Student: The target is a CBS domain-containing protein from Nocardia: MTTAMLPPPPIHHPLEIPQHAVGVIHRVRDAVRALPAPTLPRDMLAATTVGDLAFTHVIDARTLAVVARKDRHIQPIAAMITEHLLGVTATVVGSAIMVTLR
The starting nanobody, numbered sequentially, is: QVQLVESGGALVQPGGSLRLSCAASGFTEGFAYYRWYRQAPGKEREWVAGIDSEDNSTSYEDSVKGRFTISRDDARNTVYLQMNSLKPEDTAVYYCAKDVVRGRGSFQRYWGQGTQVTVSS

A model of the two together, with the target as the first chain:
């Protein structure tokens, strides 16, 4: 009895396939940046979006750092993120907000 | 050993100009943001300006917009604050700060010793 021949292995392409988590975190960054600026009574005319108030950096495929330009804006921004974006957690770490995919 | 060293503070007349420098050394990198703060006697330390090291975007406190400019020189690991049209209310100790973010739950702010700017009328 001859053994069945195995099919040849598929041809591998060294293509850059976007990782799903990487793509999602970049969409989260864009969504955070586009959120309306929180109500800041003494500062309300200075900014229109969260992106005007904070730096945003993708730390890894599941984590976005949001670093408020002014420390007093950290908590209002964290509240906007928590209130308006589902599927993430927003945790204040020092003067940054770590936005993590659930 | 990480270190930030400010320099360039001086006594100047109103309307004068100064350029502050912040030399950074010993950092191994994550994402970084440089900031200038200032603290006048008896007041809280307040944010003045910031620059994102990734795209060089800048931001300023309203009271200094148009008068102060933050910039970077990567080759020298140095951040500058060009201060023009100085006023007595700009009198303060100016501090450089560097925020470094590396991973989930990793945030560090490093401070320099400060440099005194005095604008006397």
């Amino acid at each position: 009895m001859t053994t069945a021949m195995l099919p040849p292995p598929p041809i591998h392409h060294p293509l850059e396939i976007p990782q799903h988590a990487v793509g999602v975190i970049h969409r989260v960054r864009d969504a955070v940046r586009a959120l309306p600026a929180p109500t800041l009574p003494r500062d309300m005319l200075a900014a229109t979006t969260v992106g005007d108030l904070a730096f945003t950096h993708v730390i890894d495929a599941r984590t976005l750092a949001v670093v408020a330009r002014k420390d007093r804006h950290i908590q209002p921004i964290a509240a906007m993120i928590t209130e308006h974006l589902l599927g993430v957690t927003a945790t204040v770490v020092g003067s940054a907000i770590m936005v993590t995919l659930r | 050993q990480v270190q930030l060293v400010e320099s360039g503070g001086a006594l100047v007349q109103p309307g004068g100009s100064l350029r502050l420098s912040c030399a950074a050394s010993g950092f191994t990198e994550g994402f970084a943001y440089y900031r200038w703060y200032r603290q006048a006697p008896g007041k809280e330390r307040e944010w003045v300006a910031g620059i994102d090291s990734e795209d060089n975007s800048t931001s300023y406190e309203d009271s200094v917009k148009g008068r102060f400019t933050i910039s970077r020189d990567d080759a020298r690991n140095t951040v500058y604050l060009q201060m023009n049209s100085l006023k007595p209310e700009d009198t303060a100790v100016y501090y450089c700060a560097k925020d470094v973010v590396r991973g989930r739950g990793s945030f560090q702010r490093y401070w320099g010793q400060g440099t005194q700017v005095t604008v006397s009328s």
All structures and effects on binding here are computed predictions, not measurements.

The first step puts isoleucine in place of the binder's Gly105, which grazes target Val93 and Met98, and histidine in place of Arg109, which forms a salt bridge with target Asp71. Is this a better binder?

Tutor: No, it is predicted to be far poorer, with no reliable pose. Histidine is shorter and mostly neutral, so it probably cannot keep the bridge, though either mutation could be responsible. The starting design remains the reference, the best so far, on which each step builds.

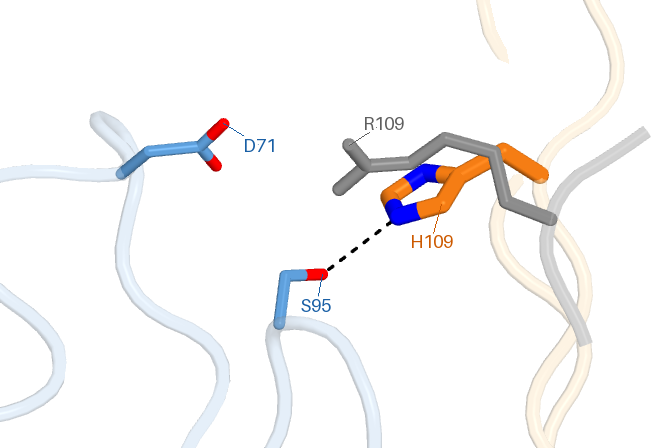
Histidine in place of Arg109 near target Asp71 and Ser95, with the old side chain gray, the new one orange and target residues blue. In every panel, a dashed line is a polar contact in that particular model; the description keeps to bonds found in a majority of the models.

Student: How does binding look with isoleucine in place of Val101 and serine in place of Arg104? The valine rests on target Ile59; the arginine lies against and hydrogen-bonds to target Thr63, close to the target's like-charged Arg62.

Tutor: Poor; predicted binding deteriorates, so the reference stands. Ile101 meets target Ala65 and Met98, but Ser104 has no lasting contact. Losing the hold on Thr63 may outweigh any relief from charge repulsion.

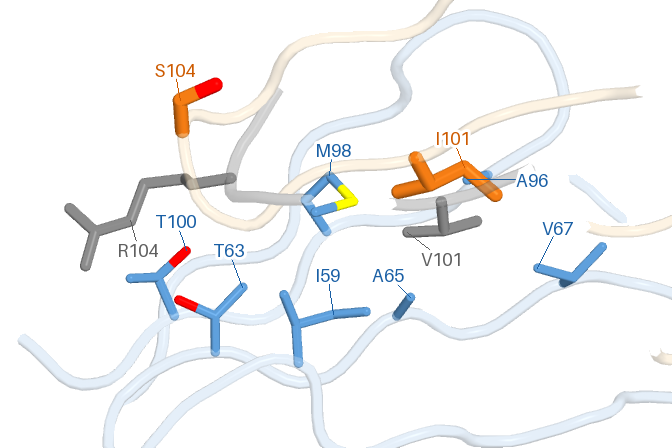
Isoleucine in place of Val101 and serine in place of Arg104, with target Ile59, Thr63, Ala65 and Met98.

Student: Consider lysine in place of Asp52, which contacts target Phe55, and leucine in place of Val101, against target Ile59. Worth it?

Tutor: Probably not; binding is predicted to fall, and both are dropped. The binder's placement becomes uncertain, so contacts cannot tell us whether the charge reversal or the larger hydrophobic side chain matters.

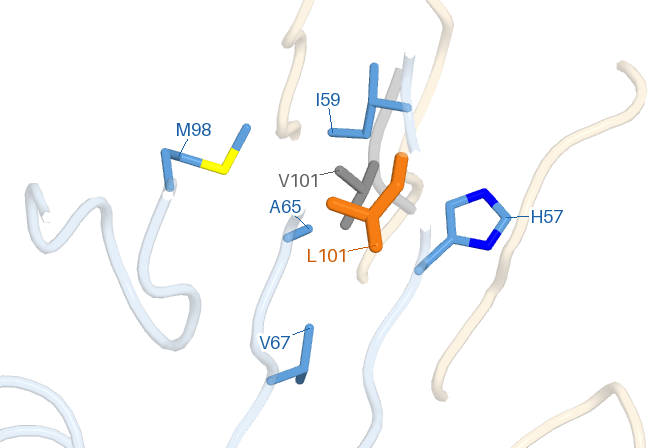
Leucine in place of Val101, with target Ile59, Ala65 and Met98.

Student: Could tyrosine in place of Phe31 and threonine in place of Asp52 weaken the interaction? The originals lean on target His57 and Phe55, respectively.

Tutor: Unlikely; it is expected to stay similar. Tyr31 lies against target Ile59, and Thr52 still meets target Phe55. Keeping an aromatic ring and a compact side chain plausibly preserves the fit. The reference is unchanged.

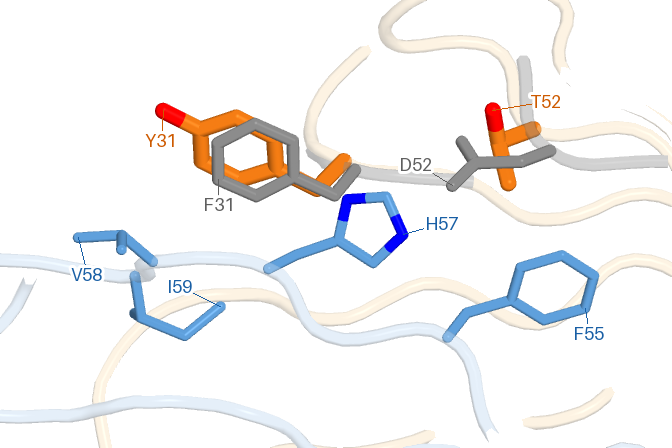
Tyrosine in place of Phe31 and threonine in place of Asp52, with target Phe55, His57 and Ile59.

Student: Is binding worse or better with valine in place of Ile51, which brushes target Phe55, and tyrosine in place of Glu54, which rests against and hydrogen-bonds to target His57?

Tutor: Worse, by prediction, and neither is kept. No dependable pose emerges. A bulky ring may disrupt the polar pairing with His57, but its effect is not isolated.

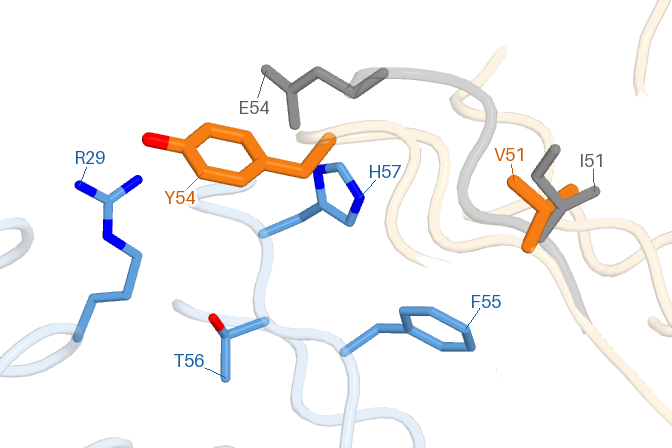
Tyrosine in place of Glu54 and valine in place of Ile51, overlaid on the earlier pose near target Phe55 and His57.

Student: Would you expect tyrosine in place of Ile51 and glutamate in place of Phe107 to help engagement? The isoleucine skims target Phe55; the phenylalanine covers target Val93, Gly94, Ser95 and Ala96.

Tutor: No, they are predicted to hinder it greatly, leaving no convincing pose, and both are discarded. Burying a charge on that uncharged patch is probably costly, and tyrosine may add crowding.

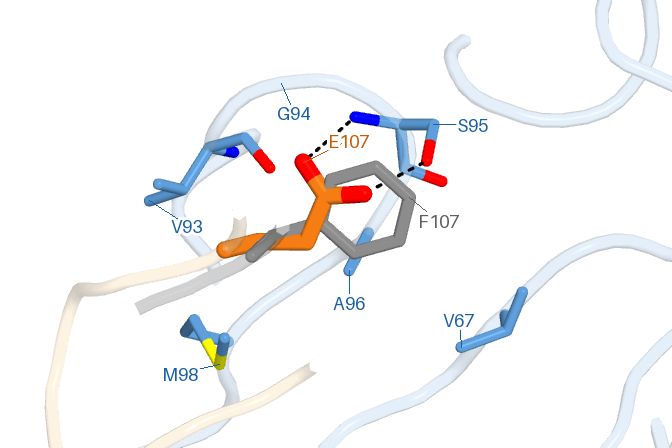
Glutamate in place of Phe107, with target Val93, Gly94, Ser95 and Ala96.

Student: Next comes isoleucine in place of Val101, on target Ile59, with proline in place of Arg104, bonded to target Thr63 near Arg62. Does this version bind better than the reference?

Tutor: Yes, it is the better binder in the prediction and becomes the reference. Ile101 spans target Ile59 and Met98, while Pro104 sits against target Thr63. Only position 104 differs from the earlier serine version, so proline is favored over serine. It may remove the repulsion while keeping contact and stiffening the CDR3 loop.

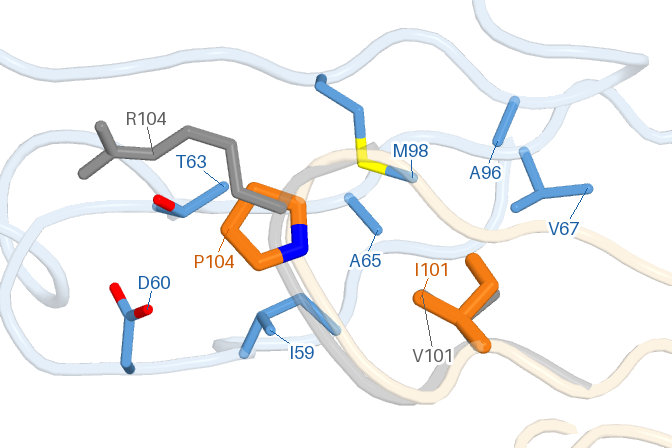
Proline in place of Arg104 and isoleucine in place of Val101, with target Ile59, Thr63 and Met98.

Student: How about isoleucine in place of Gly50, which grazes target Phe55, and leucine in place of Phe107, which covers target Val93 through Ala96?

Tutor: Poor; modelled binding declines, and neither stays. Ile50 presses on target Phe55, but Leu107 retains only target Ala96. The pose shifts: binder Arg35 leaves the backbone of target Ala68 and Arg69 for target Asp71, which loses its bridge to binder Arg109. New hydrogen bonds from binder Tyr33 and Asp99 to target His57 and Ser95, respectively, apparently cannot compensate.

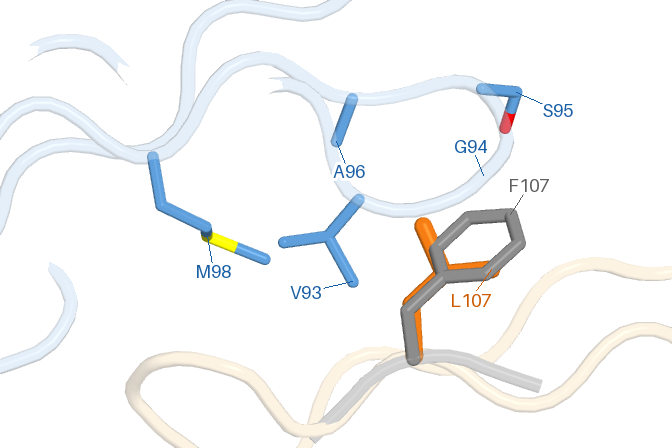
Leucine in place of Phe107 near target Val93 through Ala96, with the old binder overlaid on the new pose.

Student: Is it worth putting tryptophan in place of Asp55, which has no stable target contact, and lysine in place of Arg109, the partner of target Asp71?

Tutor: Probably not; a large fall in binding is predicted, with no trustworthy pose, so the reference holds. Lysine keeps the charge but may lack arginine's reach and bonding geometry. The bulky tryptophan could equally be at fault.

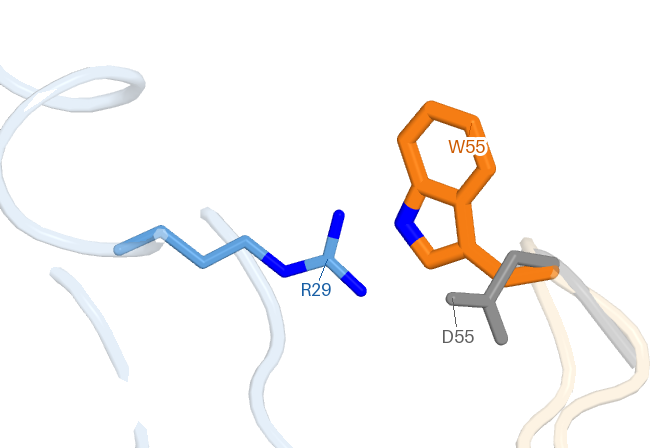
Tryptophan in place of Asp55, overlaid on the earlier pose near target Arg29.

Student: Could tryptophan in place of Phe31, now against target His57 and Ile59, and alanine in place of Asp99, which brushes target Val67, weaken the interaction?

Tutor: Yes, severe weakening is expected, and both are dropped. The pose is unresolved. The larger ring may not fit, or the aspartate may support the shape of CDR3.

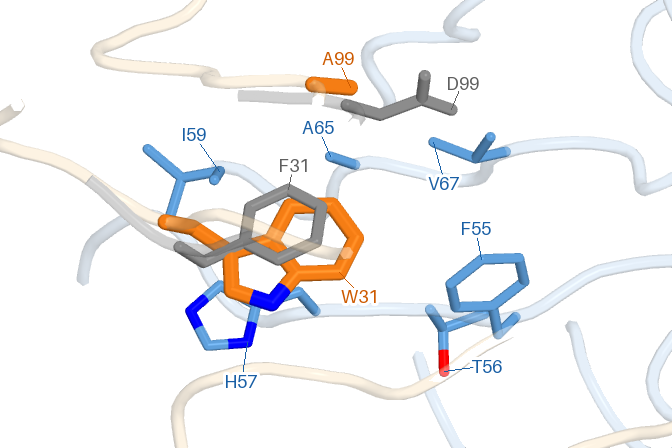
Tryptophan in place of Phe31 and alanine in place of Asp99, with target His57, Ile59 and Val67.

Student: Is binding worse or better with tyrosine in place of Phe31, on target His57 and Ile59, and isoleucine in place of Gly103, which skims target Ile59 and Met98?

Tutor: Far worse, as computed, with no credible pose; the reference stays. Tyr31 is tolerated in an earlier pairing, so suspicion falls on Ile103, whose branched side chain could distort the loop beside binder Pro104.

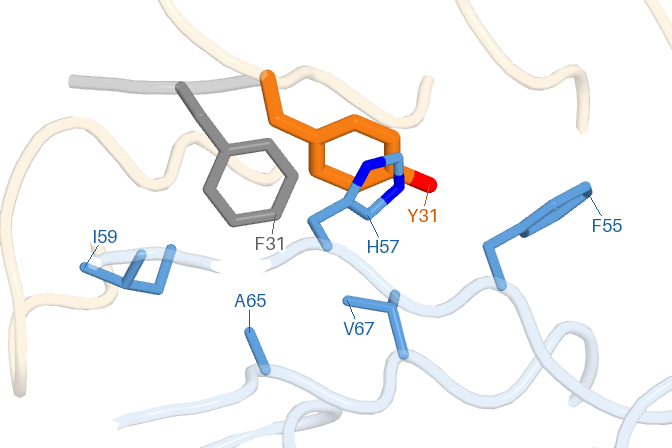
Tyrosine in place of Phe31, with target Phe55, His57 and Ile59.

Student: Would isoleucine in place of both Gly50, lightly touching target Phe55, and Phe107, over target Val93 through Ala96, help engagement?

Tutor: No, it is predicted to hinder it badly, and neither is kept. The pose shifts, with Ile50 on target Phe55, Ile107 on target Val93 and Ser95, and binder Asp99 hydrogen-bonded to that serine. With Ile50 shared, isoleucine fares worse than leucine at 107. Neither seems to replace the ring's broad face.

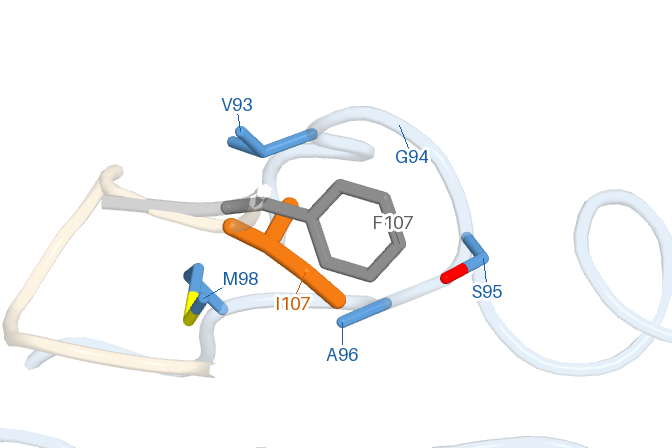
Isoleucine in place of Phe107 near target Val93 through Ala96, with the old binder overlaid on the new pose.

Student: Is the binder better with glutamine in place of Phe31 and leucine in place of Glu54? Both originals contact target His57, and the ring also meets target Ile59.

Tutor: No, it is modelled as poorer, so the reference holds. Neither new residue keeps a steady contact, suggesting that this target strand prefers the previous arrangement of aromatic and polar partners.

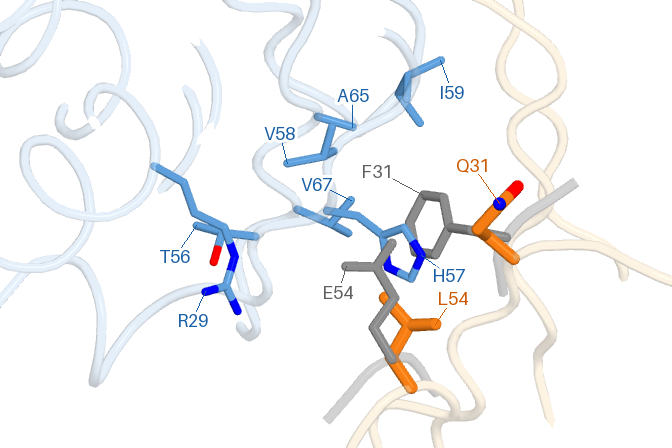
Glutamine in place of Phe31 and leucine in place of Glu54, with target His57 and Ile59.

Student: How does binding look with glutamate in place of Asp55, which lacks a steady target partner, and phenylalanine in place of Gly105, which grazes target Val93?

Tutor: Promising: predicted binding improves, and both enter the reference. Glu55 just reaches target Arg33, Phe105 only brushes target Val93, and binder Tyr33 loses contact with target His57. The longer acid may attract Arg33, but such light contacts do not really explain the gain.

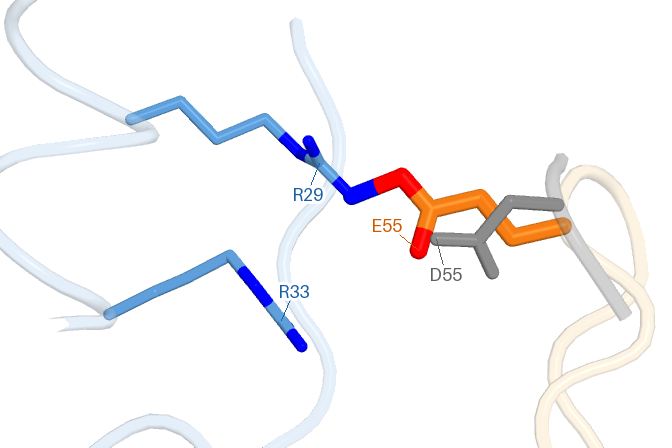
Glutamate in place of Asp55, with target Arg29 and Arg33.

Student: Consider threonine in place of Arg35, which hydrogen-bonds to the backbone of target Ala68 and Arg69, and leucine in place of Ile51, which skims target Phe55. Worth it?

Tutor: Probably not; binding is predicted to fall sharply, and both are discarded. Neither replacement holds a target contact. Threonine is probably too short to reach that backbone, though leucine may contribute to the loss.

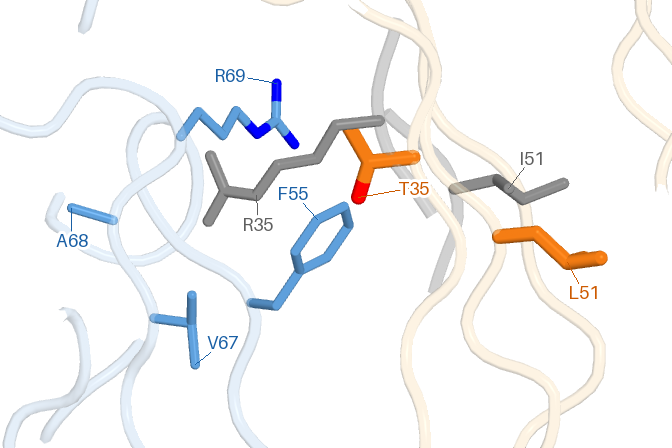
Threonine in place of Arg35 and leucine in place of Ile51, with target Phe55, Ala68 and Arg69.

Student: Could glutamine in place of Phe31, against target His57 and Ile59, and valine in place of Ile51, grazing target Phe55, weaken the interaction?

Tutor: Yes, weakening is expected, so neither stays. Gln31 merely brushes target His57, although binder Tyr33 and Asp52 now settle against it, and Val51 still grazes target Phe55. Both Gln31 variants lose ground, suggesting that the aromatic surface matters.

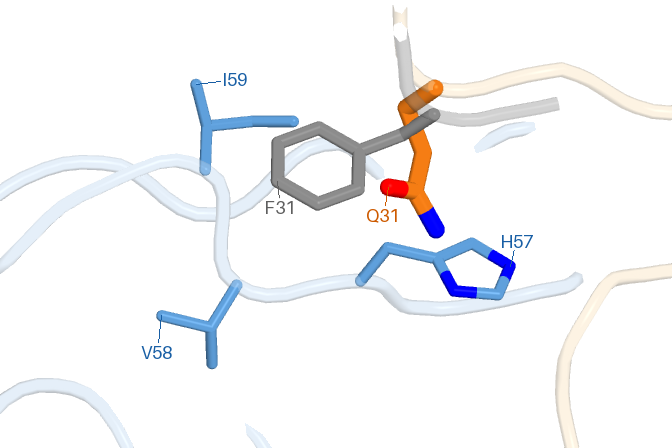
Glutamine in place of Phe31, with target His57, Val58 and Ile59.

Student: Is binding worse or better with glycine in place of Ser57, which brushes target Phe55 and Arg69, and asparagine in place of Arg109, bridged to target Asp71?

Tutor: Much worse in the prediction, with no reliable pose; the reference stands. Short, neutral asparagine cannot form the salt bridge, a plausible cause, though glycine could also loosen CDR2.

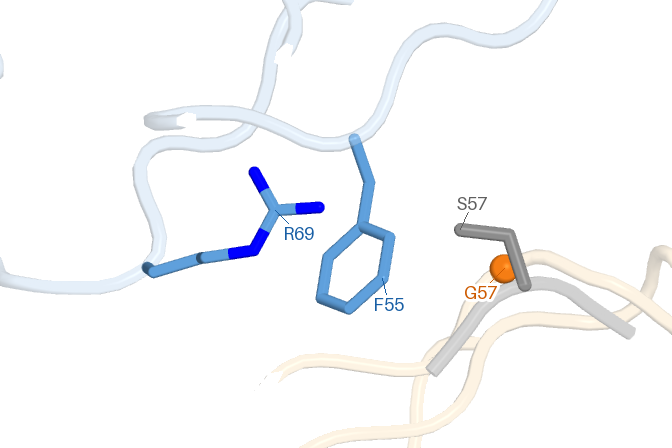
Glycine in place of Ser57, overlaid on the earlier pose near target Phe55 and Arg69.

Student: Would you expect help from isoleucine in place of Tyr33, on target Phe55 and Val67, and glutamine in place of Glu54, which lies against and hydrogen-bonds to target His57?

Tutor: Yes, engagement is predicted to improve, and both join the reference. Ile33 and Gln54 keep those same contacts, so the gain has no clear explanation. Apparently a nonaromatic hydrophobic side chain suffices at 33, and a neutral amide at 54.

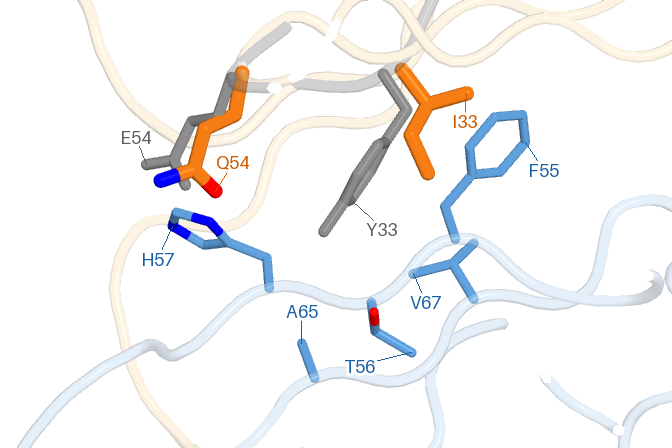
Isoleucine in place of Tyr33 and glutamine in place of Glu54, with target Phe55, His57 and Val67.

Student: Which design is best overall?

Tutor: This latest reference, predicted to bind far better than the start: QVQLVESGGALVQPGGSLRLSCAASGFTEGFAIYRWYRQAPGKEREWVAGIDSQENSTSYEDSVKGRFTISRDDARNTVYLQMNSLKPEDTAVYYCAKDVIRGPFSFQRYWGQGTQVTVSS

It carries Ile33, Gln54, Glu55, Ile101, Pro104 and Phe105, and its interface is modelled with confidence.

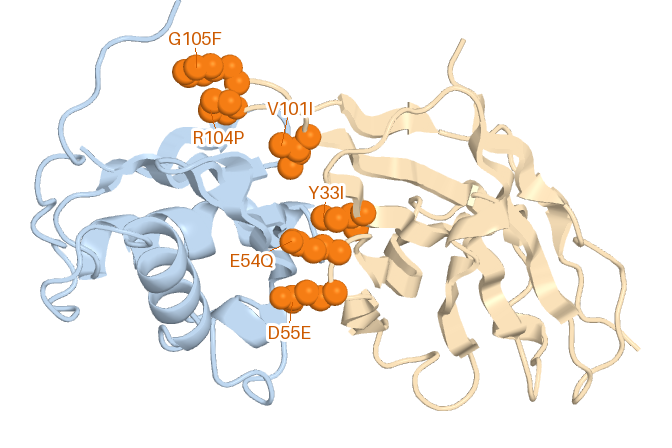
The final complex, with the target pale blue, the binder pale orange and side chains that differ from the start as orange spheres.

Student: What does this target want from a binder?

Tutor: The predictions favor hydrophobic cover for its strands and an adjoining loop: binder Phe31 on target His57, Ile33 on target Phe55 and Val67, Ile101 on target Ile59, Ala65 and Met98, Pro104 on target Thr63, and Phe107 across target Val93 through Ala96. Framework Trp47 adds contact with target Arg69 and Lys70.

They also favor long polar side chains. Binder Arg35 hydrogen-bonds to the backbone of target Ala68 and Arg69, and Gln54 to target His57. Binder Glu55, Glu61 and Arg109 form salt bridges with target Arg33, Lys70 and Asp71, respectively.

They disfavor replacing the binder's Arg35, Arg109 or Phe107, putting glutamine or tryptophan at 31, and placing large hydrophobic residues at 50, 54 or 103. Because the mutations come in pairs, most of these preferences remain inferences about the individual positions.